Side-chain chemistry of a minibinder against an ArsR family regulator

How does a small helical protein cover a surface where oily and charged side chains lie side by side? Leucines and aromatic rings favor being shielded from water, while the arginines and glutamates beside them need either water or a polar partner. That was the problem posed by our target, an ArsR family DNA-binding transcriptional regulator from the Terrabacteria group.

The target sequence was: MAPDQVDVVFAALANPTRRELLGRLLTTNGQPVQQLAAHFSMTRPSVSEHLRVLRHAGLVTCEQVGRQRFYRLDHDALYPVQEWLRPYERFWRDRLRSMSELLDAETEDGPESCEDDDDTND

The starting minibinder, 67 residues long, was: SDEELEGIFVRLLQFFLFMELMANPGITEEELKRIISRYRAIIKGFSEEAREEQEEVFSLILRRVRR

In silico complex, binder last:
């Protein structure tokens, strides 16, 4: 994936509404804009503008079927994104695992083993 | 395949969650729960395996913020 394309793709993905739109398109085999818009509180022109941004980034395609335009996830666009993320995936997974291990070590010490409940036993 | 693409998308969501956490070290538990709720809605139709994988990451992130 070209460097300029990476910036465009991630700028398009940096919006939570657009991520939700993509997720809905992934779980369905294409949807007309009217059905996509029904899931959001925003206007249909606003949904269409988000879809235009996604299409410009190459993440969705648009096809006219009868009187409706169907939007579909472009499966070719996701594989380059995965390859770009692969080195970083190990980075954040290692960081999360390290934080979990630190928490386990702090509780492993067994500080509850002794101290301060003898006085309250009466 | 749909399962492979679900895995890619789940990994993408994990990336954005991690980036949001890194960009906002003062994120509140309430703010994070709202973000997680949006991501749960996105993956609701995904396979059980994909949803479980993502829930494990949500748990790790919430545990970190609660510290």
């Amino acid at each position: 994936m070209a460097p300029d394309q990476v910036d465009v793709v991630f700028a398009a993905l940096a919006n939570p509404t657009r991520r939700e739109l993509l997720g809905r398109l992934l779980t369905t085999n294409g949807q007309p804009v009217q059905q996509l818009a029904a899931h959001f509180s925003m206007t249909r022109p606003s949904v269409s503008e988000h879809l235009r941004v996604l299409r410009h980034a190459g993440l969705v395609t648009c096809e006219q079927v009868g009187r409706q335009r169907f939007y579909r996830l472009d499966h070719d666009a996701l594989y380059p994104v995965q390859e770009w993320l692969r080195p970083y995936e190990r980075f954040w997974r290692d960081r999360l695992r390290s934080m979990s291990e630190l928490l386990d070590a702090e509780t492993e010490d067994g500080p509850e083993s002794c101290e301060d409940d003898d006085d309250t036993n009466d | 395949s749909d399962e492979e693409l679900e895995g890619i998308f789940v990994r993408l969501l994990q990336f954005f969650l991690f980036m949001e956490l890194m960009a906002n070290p003062g994120i509140t538990e309430e703010e994070l729960k709202r973000i997680i709720s949006r991501y749960r809605a996105i993956i609701k139709g995904f396979s059980e395996e994909a949803r479980e994988e993502q829930e494990e990451v949500f748990s790790l992130i919430l545990r970190r913020v609660r510290r």

Every structure here was predicted, and every outcome was computed from the modelled interface rather than measured. Each candidate was made from, and compared with, the best design up to that point, which I will call the parent sequence.

1. The binder with p.Glu6Val was predicted to be a weaker hit than the parent sequence. Glu6, in the binder's first helix, had only grazed target Leu26, yet with valine the complex could not be modelled reliably. So faint a contact did not explain the loss, although valine's lower preference for helices may have contributed.

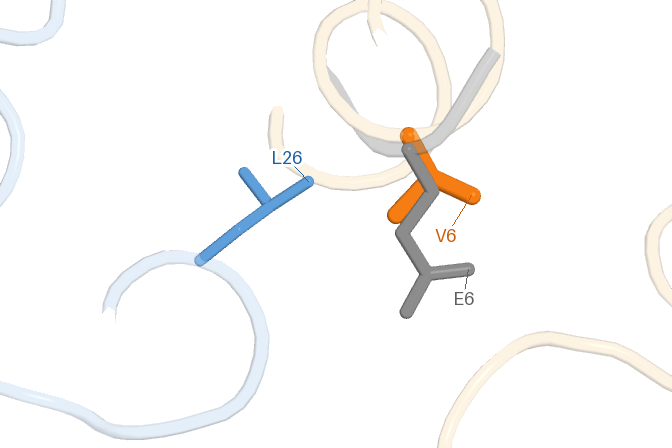
The p.Glu6Val substitution beside target Leu26, with the old side chain in gray, the new one in orange and the target in blue. Throughout, dashed lines are the polar contacts of just the one model drawn; the text counts only contacts that most of the models share.

2. Here p.Ser1Lys with p.Leu60Phe kept predicted binding about steady. At the binder's amino terminus, a light touch on target Tyr79 gave way to one on Thr27. In the third helix, leucine had brushed target Leu96 and Ser100, whereas phenylalanine brushed Arg97. Binder Glu6 also settled against target Leu26. Trading marginal contacts apparently achieved little, and neither substitution was kept.

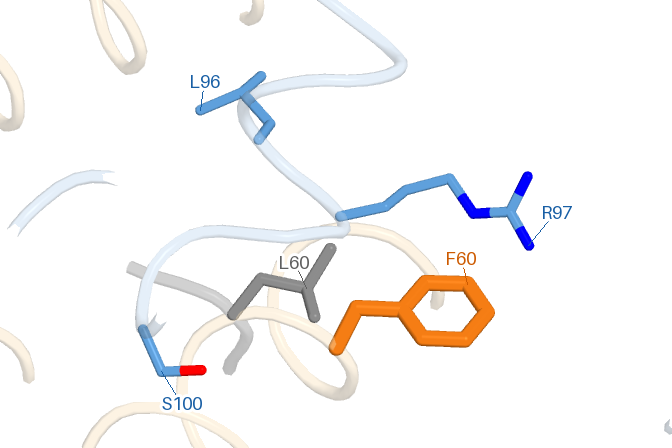
The p.Leu60Phe substitution with target Leu96, Arg97 and Ser100.

3. The computed binding call for p.Ile8Val with p.Gln14Arg was a loss. Both sat in the first helix, where Ile8 had rested against target Leu78, Tyr79 and Gln82, and Gln14 had hydrogen-bonded to target Arg93. No dependable bound arrangement emerged. Valine removed a carbon from a packed position and arginine brought positive charge toward another arginine, so either could have been responsible.

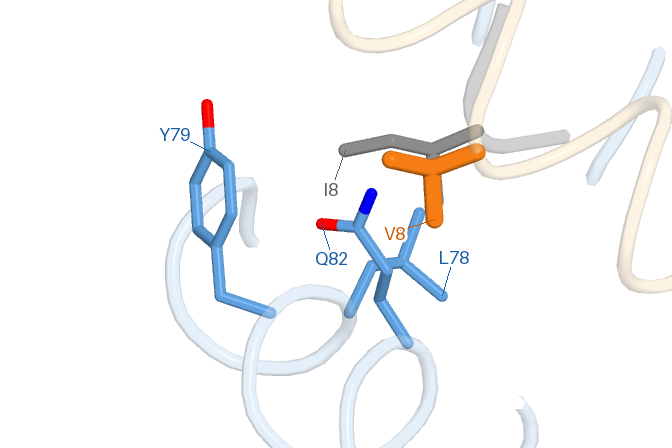
The p.Ile8Val substitution with target Leu78, Tyr79 and Gln82.

4. Applied to this binder, p.Glu4Met was predicted to be neutral for binding. Near the start of the first helix, glutamate had both leaned on target Tyr79 and hydrogen-bonded to it. Methionine preserved only the packing, which suggested that the hydrogen bond was worth little or that a more hydrophobic contact compensated. The parent sequence stayed as it was.

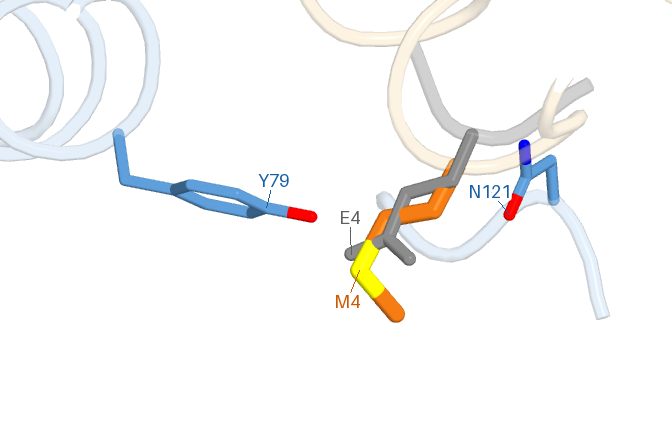
The p.Glu4Met substitution with target Tyr79 and Asn121.

5. The binder with p.Leu5Gln and p.Phe9Asp was modelled as a weaker hit than the parent sequence. From the first helix, Leu5 had nestled among target Leu26, His75, Leu78 and Tyr79, while Phe9 had covered target Leu22, Gly23 and Leu26. The candidate could not be placed with confidence. Burying an amide and a carboxylate against largely nonpolar surface was probably costly, though their effects could not be separated.

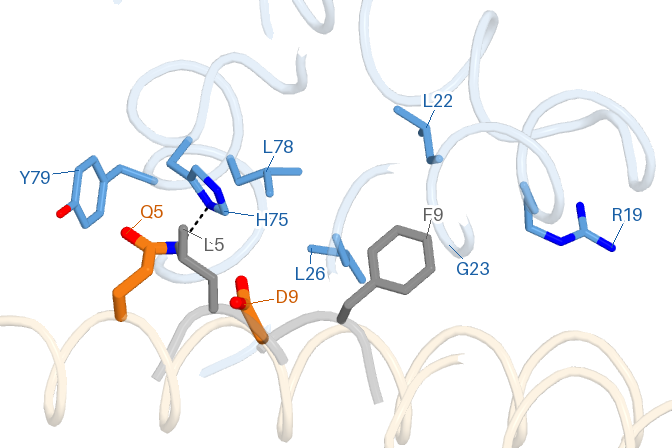
The p.Leu5Gln and p.Phe9Asp substitutions with target residues including Leu22, Gly23, Leu26, His75, Leu78 and Tyr79.

6. Here p.Ile8Glu with p.Phe16Ser lowered predicted binding. Ile8 had lain against target Leu78, Tyr79 and Gln82, and Phe16, about two turns along the same helix, against target Phe10, Leu13, Ala14 and Arg19. The new complex was too uncertain to interpret. A charge at one position and a missing ring at the other plausibly eroded the helix's hydrophobic face, but neither could be blamed alone.

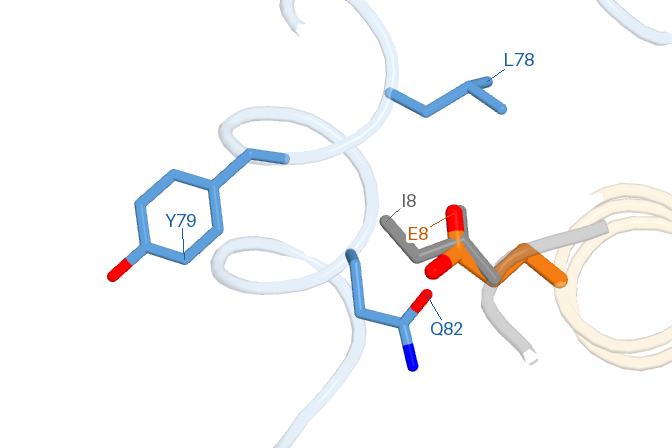
The p.Ile8Glu substitution with target Leu78, Tyr79 and Gln82.

7. For p.Leu5Phe with p.Leu60Gln, the computed call was a loss. Leu5 had occupied the recess between target Leu26 and Tyr79, while Leu60 had merely skimmed target Leu96 and Ser100. Neither replacement could be located reliably on the target. The ring may have been too bulky for the recess, although the polar glutamine in the third helix could also have mattered.

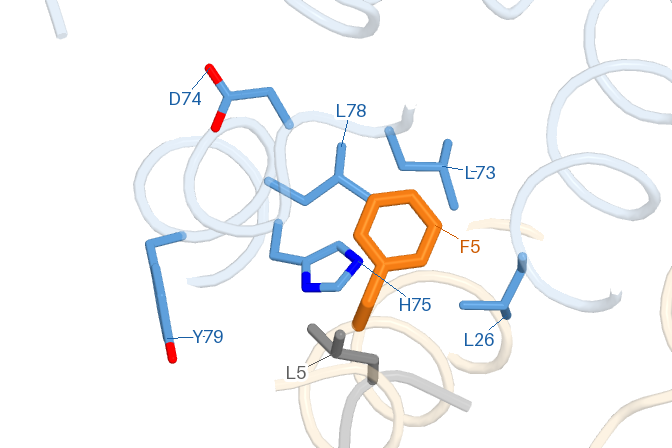
The p.Leu5Phe substitution with target Leu26, Leu73, Asp74, His75, Leu78 and Tyr79.

8. Applied alone, p.Leu5Ala was predicted to be roughly neutral. Alanine retained the contact with target His75 but gave up Leu26, Leu78 and Tyr79. Elsewhere, binder Leu60 closed onto target Ser100, and binder Phe15 drew away from target Phe10. The contacts did not readily explain this tolerance, but the recess evidently did not have to be filled. The substitution was not carried forward.

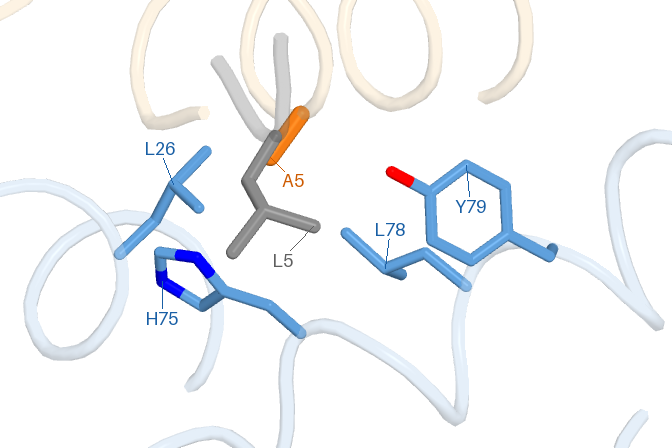
The p.Leu5Ala substitution with target Leu26, His75, Leu78 and Tyr79.

9. The binder with p.Phe46Ile came out as a weaker predicted hit than the parent sequence. Phe46, in the loop after the second helix, had lain against target Leu26 and Thr27. With isoleucine, no trustworthy docking was found. Since both residues are hydrophobic, the reach and flat shape of the ring seemed to matter.

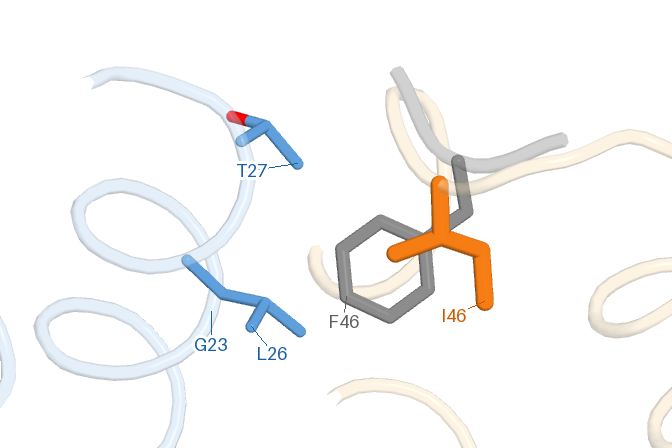
The p.Phe46Ile substitution with target Gly23, Leu26 and Thr27.

10. Here p.Leu5Lys lowered modelled binding. Leucine's seat among target Leu26, His75, Leu78 and Tyr79 gave way to a complex of uncertain geometry. Recall that alanine had been tolerated, so losing leucine's contacts was unlikely to be the whole cause. More probably, a long, charged side chain was hard to accommodate in this mostly nonpolar recess.

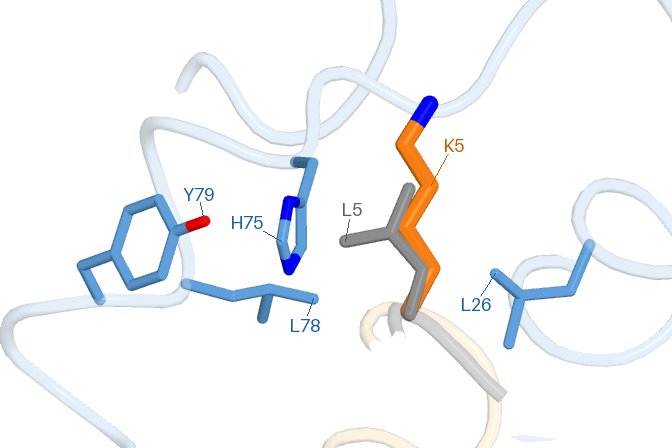
The p.Leu5Lys substitution with target Leu26, His75, Leu78 and Tyr79.

11. The predicted binding call for p.Ile8Met with p.Phe15Ile was a loss. Along the first helix, Ile8 had met target Leu78, Tyr79 and Gln82, and Phe15 had met target Phe10, Leu85 and Trp92. The candidate's position on the target remained unresolved. Both substitutions preserved hydrophobicity, which pointed toward shape as the difficulty without revealing at which position.

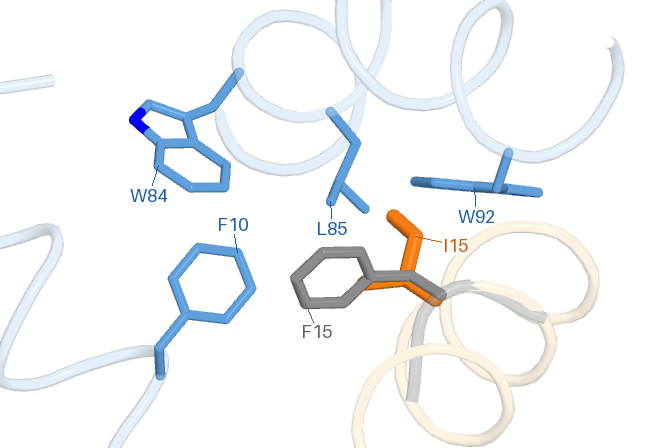
The p.Phe15Ile substitution, with the candidate laid onto the parent sequence's pose, beside target Phe10, Trp84, Leu85 and Trp92.

12. Applied to this binder, p.Arg64Leu was predicted to be beneficial. Near the end of the third helix, arginine had rested on target Met99. Leucine held that contact and added target Leu103, while binder Leu60 moved against target Ser100. A nonpolar side chain presumably suited this oily stretch of target helix better than a charged one. This candidate became the parent sequence.

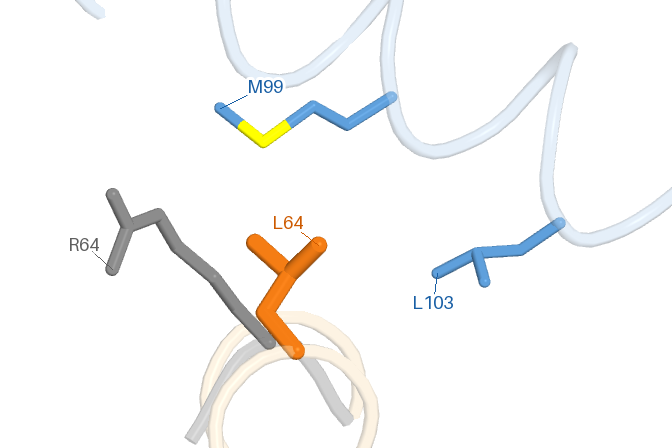
The p.Arg64Leu substitution with target Met99 and Leu103.

13. The binder with p.Phe15Met was computed to be a weaker hit than the new parent sequence. In the first helix, phenylalanine had engaged target Phe10, Leu85 and Trp92, whereas methionine held only Leu85. The lost partners were aromatic, suggesting that a slim, flexible chain could not stand in for a broad ring among other rings.

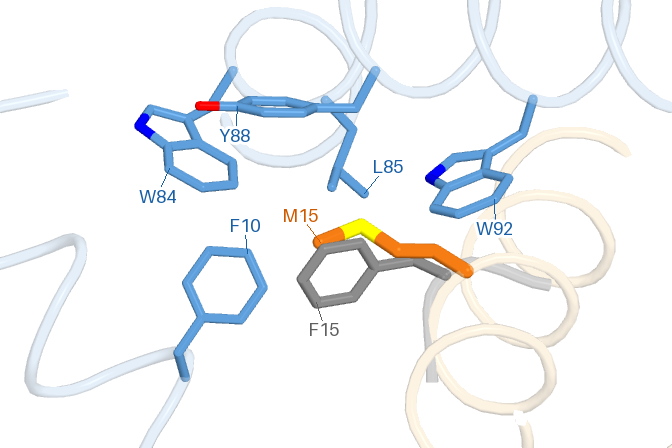
The p.Phe15Met substitution with target Phe10, Trp84, Leu85, Tyr88 and Trp92.

14. Here p.Asp2Gln with p.Ile42Gln raised predicted binding. At the start of the first helix, Asp2 had lacked a steady partner, but glutamine hydrogen-bonded to the backbone of target Leu26. In the second helix, Gln42 preserved isoleucine's packing against target Arg19 and Glu20 and added a hydrogen bond to Arg19. Binder Phe15 lost its contact with target Trp92. Either new hydrogen bond, or both, could have accounted for the gain, and the two substitutions entered the parent sequence together.

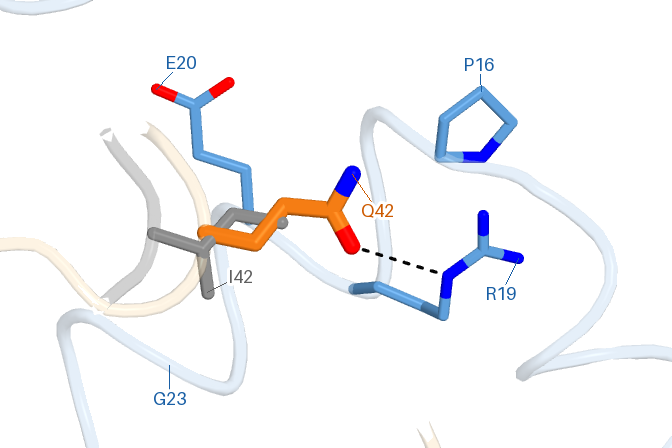
The p.Ile42Gln substitution with target Pro16, Arg19, Glu20 and Gly23.

15. The computed call for p.Phe18Met was essentially no change. Late in the first helix, phenylalanine had leaned on target Trp92, and methionine did likewise. The exchange that had cost contacts at position 15 preserved the contact here, so nonpolar bulk was apparently sufficient. The parent sequence kept Phe18.

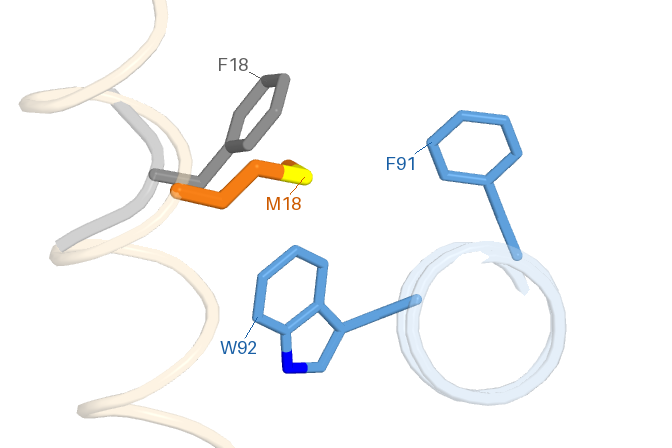
The p.Phe18Met substitution with target Phe91 and Trp92.

16. Applied to this binder, p.Lys44Thr was predicted to be neutral. Lysine, in the loop after the second helix, had only just reached target Thr27, and the shorter threonine made no lasting contact. There seemed to be little to lose at this position, and the substitution was not retained.

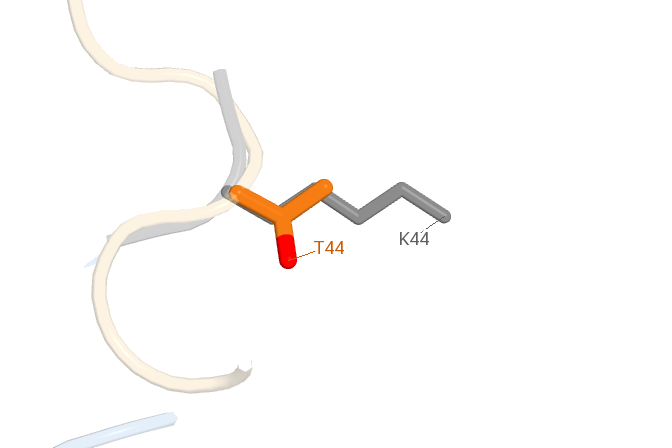
The p.Lys44Thr substitution, with no target residue close enough to be drawn.

17. The binder with p.Leu5Ile was predicted to be a weaker hit than the parent sequence. Isoleucine stayed against target Leu26 and Tyr79 but lost His75 and Leu78. Alanine had shed contacts without penalty in an earlier parent sequence, so reduced packing was an incomplete explanation. Branching next to the backbone may have fitted awkwardly where both leucine and alanine could sit.

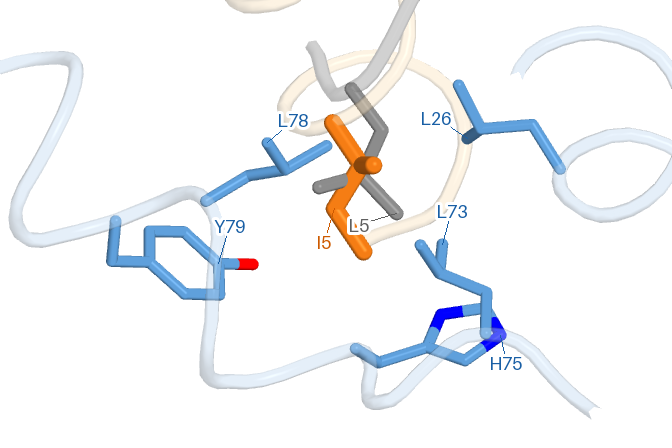
The p.Leu5Ile substitution with target Leu26, Leu73, His75, Leu78 and Tyr79.

18. Here p.Ala41Arg raised modelled binding. From the second helix, alanine had scarcely reached target Glu20. Arginine lay against that glutamate and formed a salt bridge with it, so added length and complementary charge were the likely reasons for the gain. The substitution joined the parent sequence.

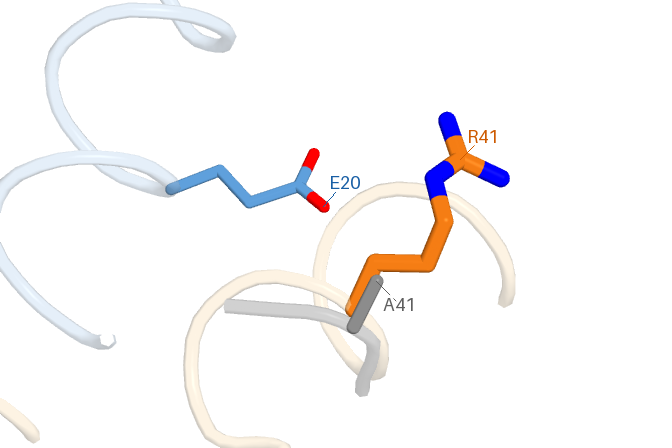
The p.Ala41Arg substitution with target Glu20.

19. The predicted binding call for p.Phe46Tyr was a large loss. In this parent sequence, the loop phenylalanine had covered target Gly23, Leu26 and Thr27. Tyrosine kept the latter two and replaced the packing on Gly23 with a hydrogen bond to its backbone. Binder Val57 gained a contact with target Trp92, but binder Phe9 lost target Arg19, and binder Leu12 and Phe16 both lost target Phe10. Making room for the hydroxyl may have unseated the first helix, at a cost well beyond the value of the hydrogen bond.

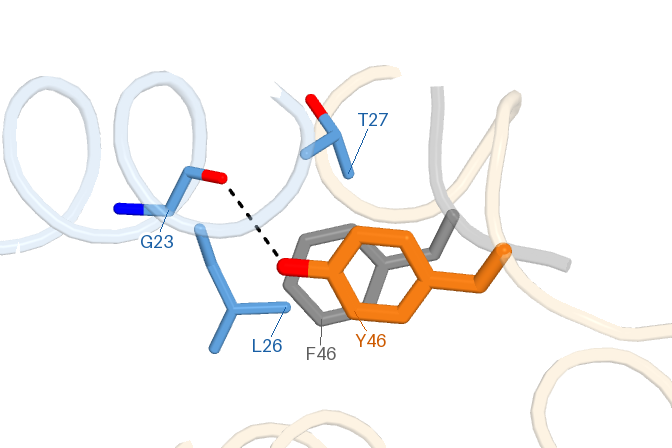
The p.Phe46Tyr substitution with target Gly23, Leu26 and Thr27.

The best design overall was candidate 18, which carried p.Asp2Gln, p.Ala41Arg, p.Ile42Gln and p.Arg64Leu. It ranked far above the start in predicted binding, and its interface was modelled with confidence.

Its sequence was: SQEELEGIFVRLLQFFLFMELMANPGITEEELKRIISRYRRQIKGFSEEAREEQEEVFSLILRLVRR

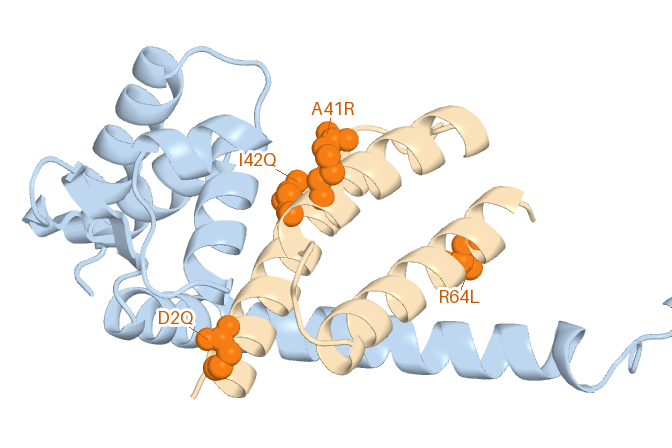
The whole final complex, with the target in pale blue, the binder in pale orange and the side chains that differ from the start as orange spheres.

So what did this target want from a binder? The predictions favored a hydrophobic face on the first helix, made of Leu5, Ile8, Phe9, Leu12, Phe15 and Phe16, laid across target Phe10, Leu13, Leu22, Leu26, Leu78, Tyr79 and Leu85. Position 5 accepted leucine or alanine, and position 15 preferred phenylalanine to methionine. The case for Ile8, Phe9 and Phe16 rested on contacts and paired substitutions, and that for Leu12 on contacts alone. In the loop, position 46 did best with phenylalanine over target Gly23, Leu26 and Thr27.

Around that core, the predictions favored matching the local chemistry: leucine at 64 against target Met99 and Leu103, and arginine at 41 opposite target Glu20. Glutamines at 2 and 42, tested only together, supplied hydrogen bonds to the target's Leu26 backbone and Arg19. Binder positions 1, 4, 18 and 44 tolerated the replacements tried, without gain.

The predictions argued against putting charge into the hydrophobic face, against valine at 6 and isoleucine at 5 or 46, and most strongly against tyrosine at 46. At the closely packed positions, even an isomer or one extra hydroxyl was enough to lower predicted binding.